The target was a cation transporter from Desulfovibrio, possibly just one domain of it. The site combined a stretch of beta strand with neighboring helices and loops, offering hydrophobic side chains bordered by charged ones.

Target sequence: MKALHLLKYVRSFVDGRVRIRHPALHDASVAALAEARMKTIAGVASVECNPVSGSVLITYDSKIIPKDRLFAIGEAWAVYLDKVKTGKAADVPEF

Starting minibinder, 63 residues: NNSDEDFEKFMEEVLKAVEGKKGMTDFLMDVLQEAFKNGFEKMSPKAKEKFTEKTIKKGKKLQ

Folding the sequences together gives this model.
Amino acid sequence: MKALHLLKYVRSFVDGRVRIRHPALHDASVAALAEARMKTIAGVASVECNPVSGSVLITYDSKIIPKDRLFAIGEAWAVYLDKVKTGKAADVPEF
Amino acid sequence: NNSDEDFEKFMEEVLKAVEGKKGMTDFLMDVLQEAFKNGFEKMSPKAKEKFTEKTIKKGKKLQ
């Protein structure tokens, strides 16, 4: 499991609640896509993007999402956002 | 901002120390919680150094 891309973007964390900041999230269409897709993940209770700050606040049930799965989801999205930021073709993560 | 860079470097060093070890994911979750609970960004440079050394030492005890 690789979490290097994800870890540098974490800005707040307690079990069940994480805030991420990423430059690509300043784009409202990117933020809306991330919000819509992450809300469909079993165990995610809420997803709130803020394009002004380029951040997303996620709450989740850690009894439903194992820690390894949480890191895998976060890493896939961090890689996607990095690609979007650089203008590269990127597949939207699926879970 | 400089505190973001310090945090990113901290997590990168910790990850390198525990990469591939059993229990890495649980340990990284604990590190994240502790860093934000203790206010890593507000620590003096010396306190950040001590916190980093303590964290890496714990990580090296993983199997």

All structures and binding effects here were computed from models, and none was measured.

At the start, the binder's first helix paired D4 and E8 with target R11. On its second helix, T25, L28 and M29 gathered around target F71, while M29, L32, Q33 and F36 covered target F13. Each round added substitutions to the parent, meaning the best design up to that point.

In round 1, predicted binding after E8Y+L32Y deteriorated sharply. Binder E8 had formed a salt bridge with target R11, and L32 had rested against target V10 and F13. The variant could not be placed reliably, so its contacts were unknown. Tyrosine may have been too bulky or polar at position 32, though the lost charge could also have mattered.

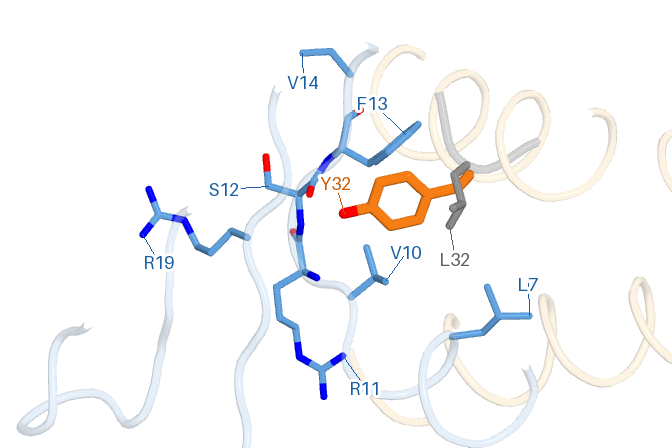
L32Y overlaid on the parent's pose near target V10 and F13, with the old side chain gray, the new one orange and target residues blue. Dashes in these pictures mark polar contacts in a single prediction; the text counts only contacts that most of the models share.

In round 2, I'd call T25I+F36T a predicted winner, and it became the parent. I25 gave up a hydrogen bond to target D68 but stayed against K67 and F71, a reasonable home for a nonpolar side chain. T36 covered less of the target than phenylalanine had, yet gained a hydrogen bond to the backbone of target F13. Either substitution could have supplied the benefit.

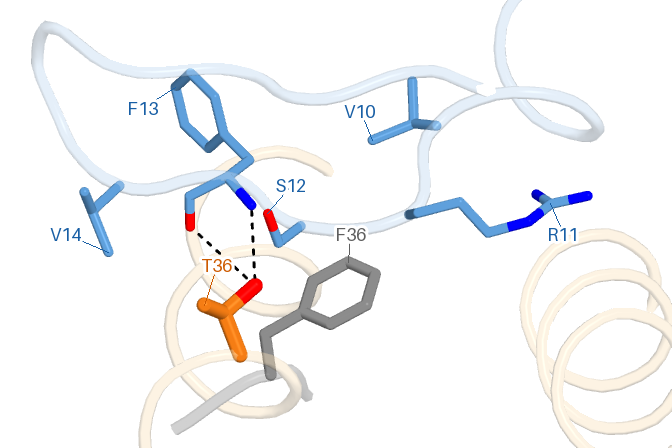
F36T beside target residues V10 through V14.

As a result of E8Q+L28F in round 3, predicted affinity decreased. Q8 only grazed target K8, where glutamate had sat closely. The larger F28 reached target L7, but binder M24 and I25 lost their respective contacts with target M1 and K67, so the ring may have nudged its helix aside.

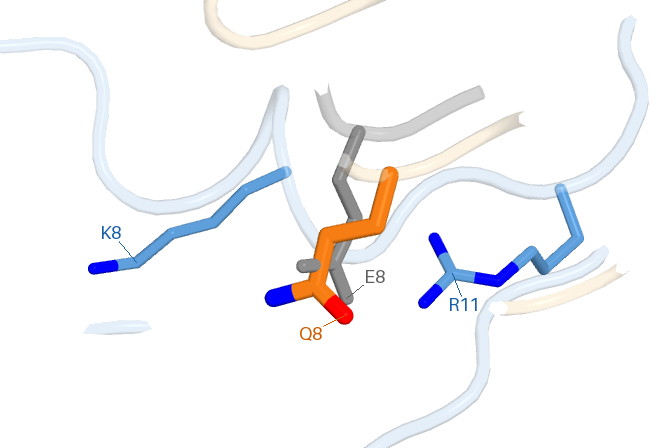
E8Q with target K8 and R11.

Round 4 brought F7Y+E8W, and modelled binding deteriorated. Y7 remained marginal near target V10, much like the phenylalanine. W8 kept the contact with target K8 and added a hydrogen bond to its backbone. These contacts did not explain the decline.

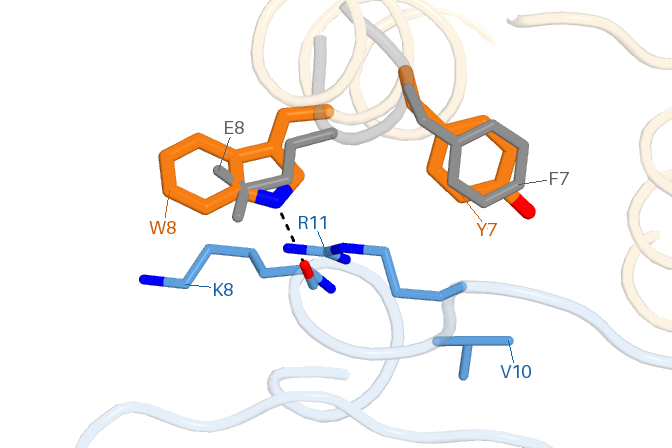
F7Y+E8W near target K8, V10 and R11.

I'd call L15Q, in round 5, a loser for predicted binding. Leucine had merely brushed target L4 and L7, whereas glutamine lay against target A3 and L4 and hydrogen bonded to the L4 backbone. Perhaps that bond failed to repay the cost of stripping water from the amide.

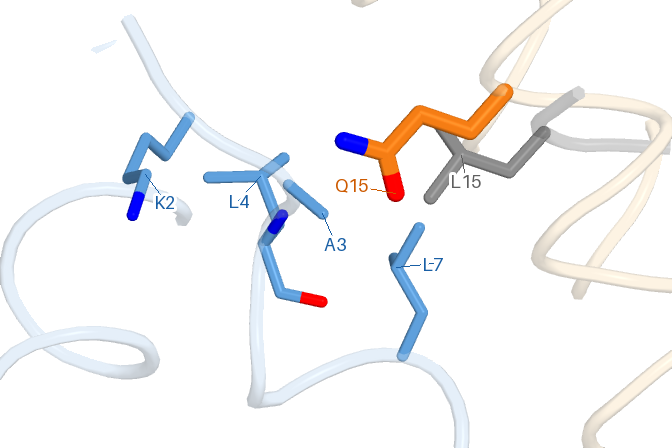
L15Q beside target A3, L4 and L7.

With L15A+Q33E in round 6, expected affinity increased, and both substitutions were carried forward. A15 touched the target as lightly as leucine had. E33 stayed against target F13 and V14 and added a hydrogen bond to the backbone of target D15. Meanwhile, the salt bridge to target K67 passed from binder D26 to D30. The new hydrogen bond was a plausible contributor, but neither substitution was tested alone.

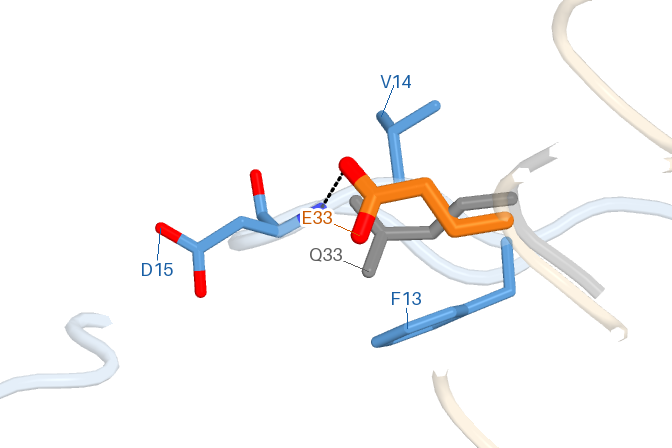
Q33E with target F13, V14 and D15.

After D4L+L32K in round 7, computed binding deteriorated severely. No dependable pose emerged. Leucine could not replace the salt bridges from binder D4 to target R11 and R21, and lysine put a charge where L32 had met the target's hydrophobic V10 and F13. Either could have been costly.

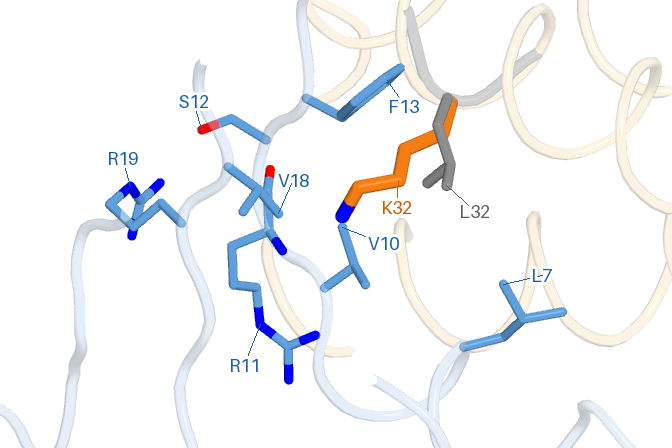
L32K overlaid on the parent's pose near target L7, V10 and F13.

I'd call round 8's D4Q+E33K a heavy loser in the predictions. Q4 hydrogen bonded to target R11 and the K8 backbone, but both arginine salt bridges were gone. K33 retained target F13 while losing V14 and the bond to D15. Removing two acids probably suited this arginine-bearing strand region poorly.

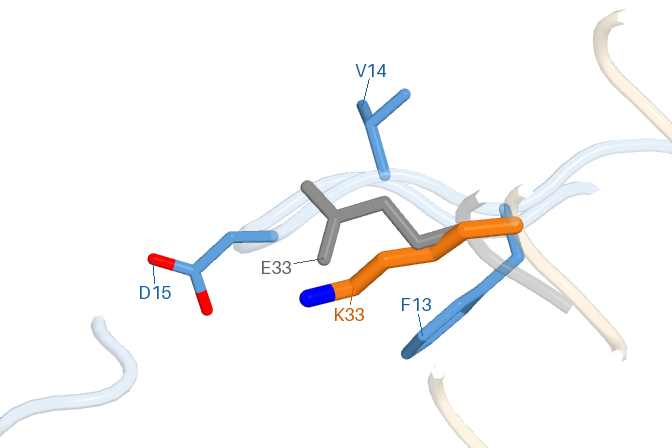
E33K with target F13, V14 and D15.

As a result of D26Y+T36V in round 9, predicted affinity fell steeply. Binder D26 had sat near the like-charged target D68, and T36 had bonded to the backbone of target F13. Valine has threonine's shape without its hydroxyl, which suggested one cause, but the variant's placement was uncertain and the tyrosine could have shared the blame.

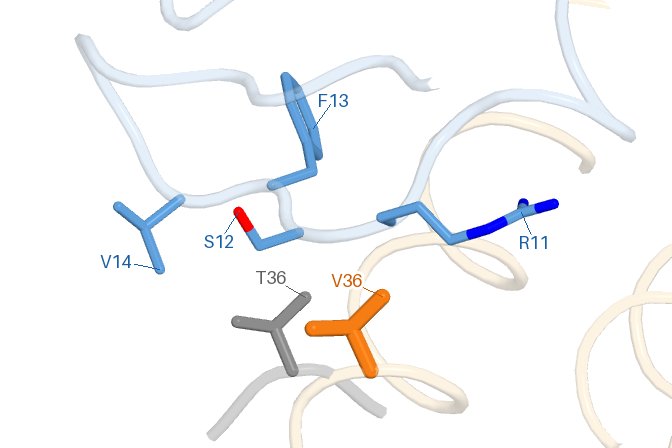
T36V near target S12, F13 and V14.

In round 10, modelled binding after E8Q+E33D deteriorated. Q8 preserved the contact with target K8. D33 still met target F13 but lost V14 and the D15 backbone bond. Since aspartate kept the charge, its shorter reach was a possible culprit, alongside the neutralized position 8.

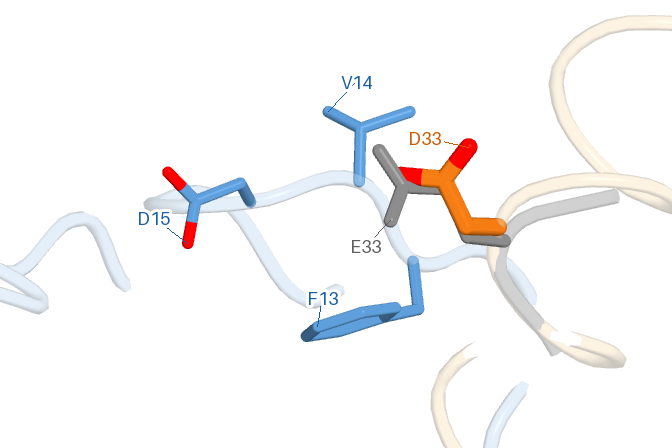
E33D with target F13, V14 and D15.

For round 11, I'd call M11R+I25T a big predicted loser. Methionine had only skimmed target L7, while the new arginine bonded to the backbone at target K8 and V10. Binder position 25 moved from target F71 to A3, and L32 lost target F13. The binder appeared to have shifted, trading hydrophobic contacts for polar ones.

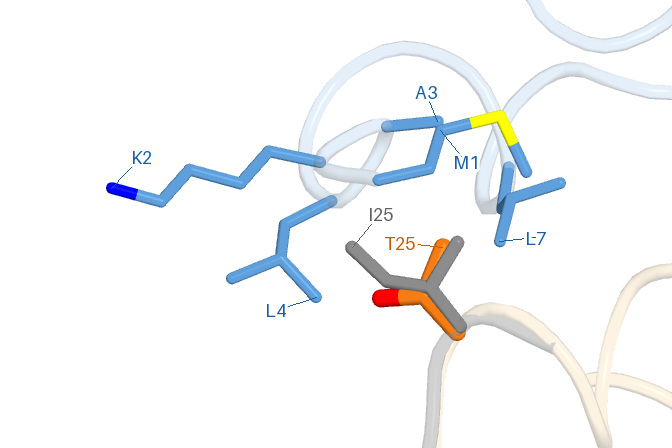
I25T near target A3 and L4, with the parent overlaid on the new pose.

Following L32I+A47Q in round 12, expected affinity decreased. I32 met the same target residues as leucine, V10 and F13, although binder L28 lost target L7. Position 47, on the binder's third helix, had no consistent contact before or after. Isoleucine's beta branching may have suited the helix or the fit less well, but an indirect effect of Q47 remained possible.

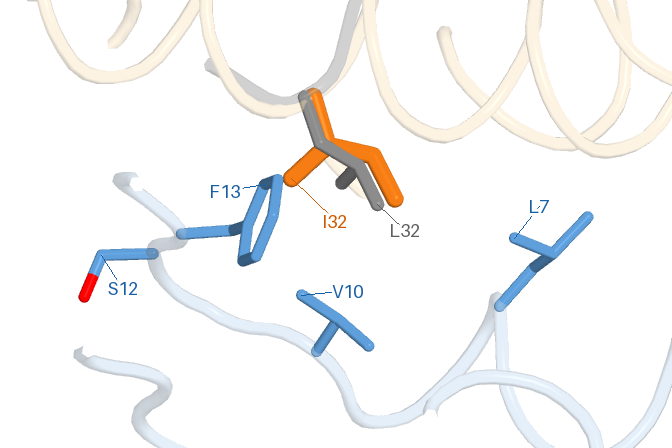
L32I beside target L7, V10 and F13.

After M29F in round 13, predicted binding improved greatly, making this the new parent. Phenylalanine touched the same target residues as methionine: F13, K67, L70 and F71. Its rigid ring probably filled the space between the two target aromatics more fully. Binder I25 also regained target K67. The gain came despite E33 losing its bond to target D15, so that bond seemed dispensable.

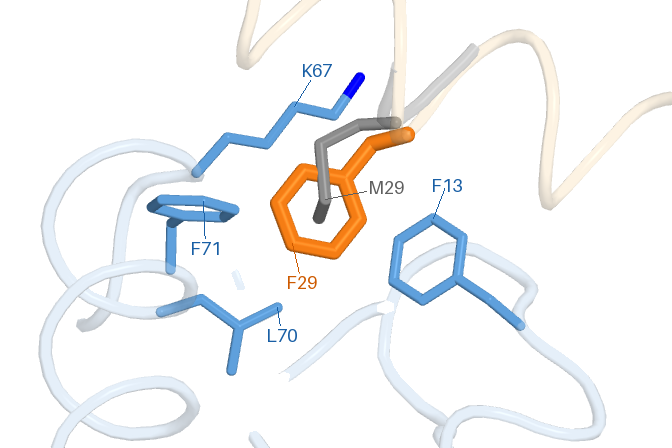
M29F among target F13, K67, L70 and F71.

I'd call F29Q, in round 14, a major loser for computed binding. Glutamine kept target K67 and F71 but let go of F13 and L70. As a lone substitution, it was good evidence that this pocket preferred a large hydrophobic group to a polar amide.

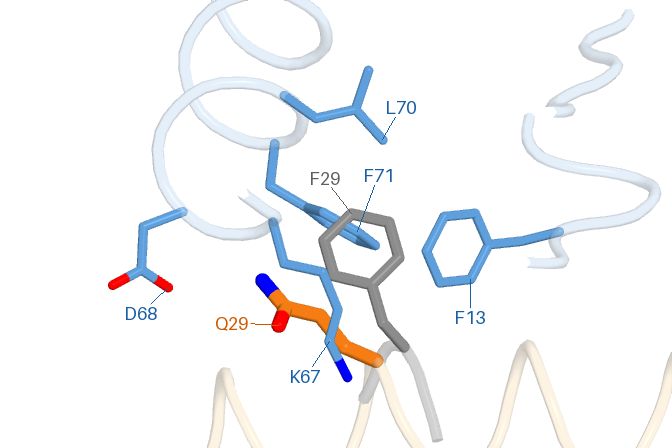
F29Q among target F13, K67, L70 and F71.

As a result of F7D+I25Y in round 15, predicted affinity dropped sharply. Binder F7 had leaned on target R11, but aspartate found no lasting partner despite its complementary charge. Y25 kept target D68 and F71 while losing K67. The salt bridge from binder D30 to target K67 and the contact of L32 with target V10 also disappeared, suggesting a wider disturbance.

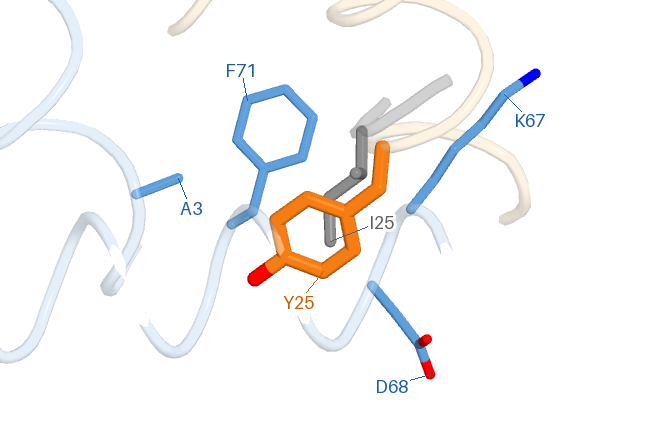
I25Y near target K67, D68 and F71.

In round 16, modelled binding after F29A+D30E deteriorated. A29 still touched target F13, K67 and F71 but no longer reached L70, and E30 did not maintain the K67 salt bridge. The setback was smaller than with F29Q, hinting that underfilling the pocket cost less than making it polar.

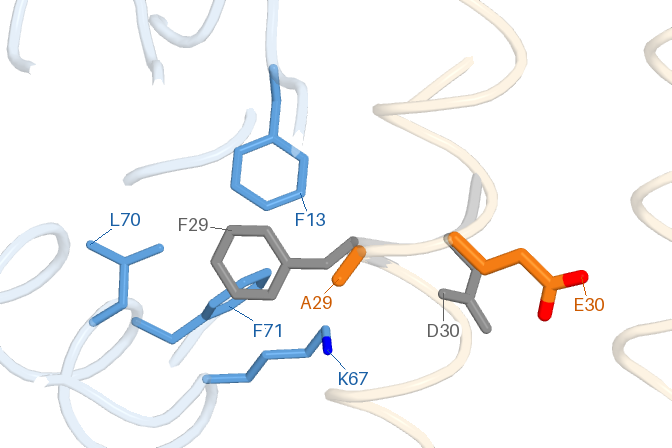
F29A+D30E with target F13, K67, L70 and F71.

I'd call round 17's F7V a predicted loser. Valine made only glancing contact with target V10 and R11, where phenylalanine had lain against R11. A broad aromatic face was probably the better partner for that arginine.

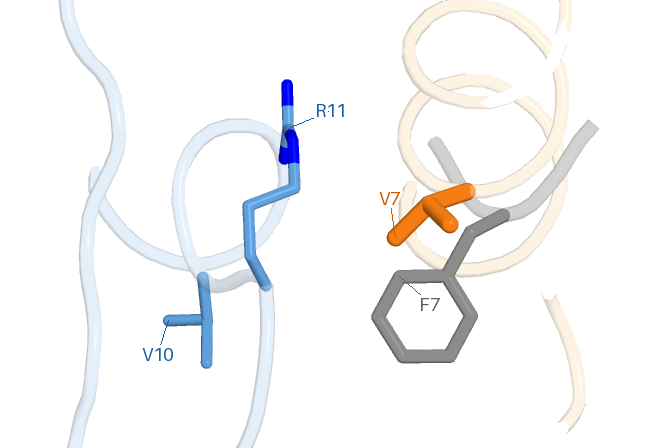
F7V beside target V10 and R11.

With E12M+L32E in round 18, expected affinity decreased drastically. The model offered no trustworthy arrangement of the complex. Binder E12 had lacked a regular target contact, so the likelier cause was replacing L32 with a carboxylate against target V10 and F13, though the pair did not isolate it.

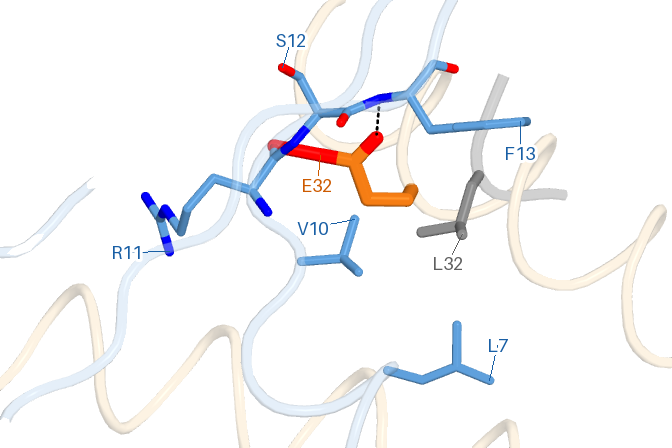
L32E near target L7, V10 and F13.

The best design overall came from round 13. It carried L15A+T25I+M29F+Q33E+F36T, had a confidently modelled interface, and was predicted to bind far better than the start.

Final sequence: NNSDEDFEKFMEEVAKAVEGKKGMIDFLFDVLEEATKNGFEKMSPKAKEKFTEKTIKKGKKLQ

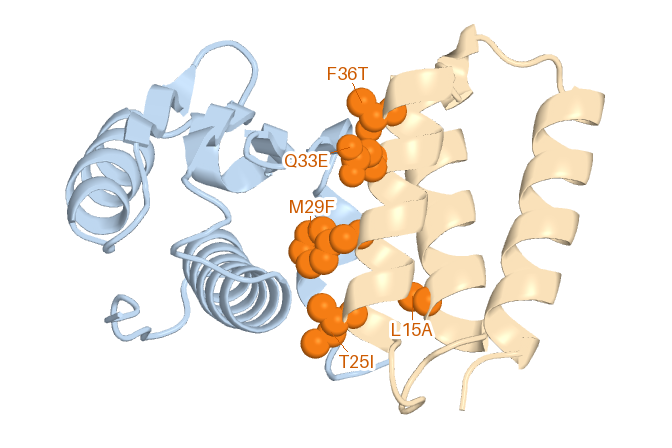
The final complex, with the target pale blue, the binder pale orange and side chains that differ from the start as orange spheres.

Taken together, the predictions favored a hydrophobic core on the binder's second helix. The clearest preference was phenylalanine at 29, nestled among target F13, K67, L70 and F71. Leucine at 32 covered target V10 and F13, and every variant replacing it did worse, though always with a second substitution present. Also on paired evidence, the models preferred isoleucine at 25 against target F71, glutamate at 33 reaching target V14, and threonine at 36 bonding to the target's strand backbone.

Around that core, the favored design kept D4 for target R11 and R21, F7 against target R11, E8 beside target K8, D30 for target K67, and a small alanine at 15. The predictions argued against small or polar residues at binder position 29, charged or bulky ones at 32, and removing the acid at 4 or the ring at 7. Extra hydrogen bonds from the first helix were no guarantee of better predicted binding.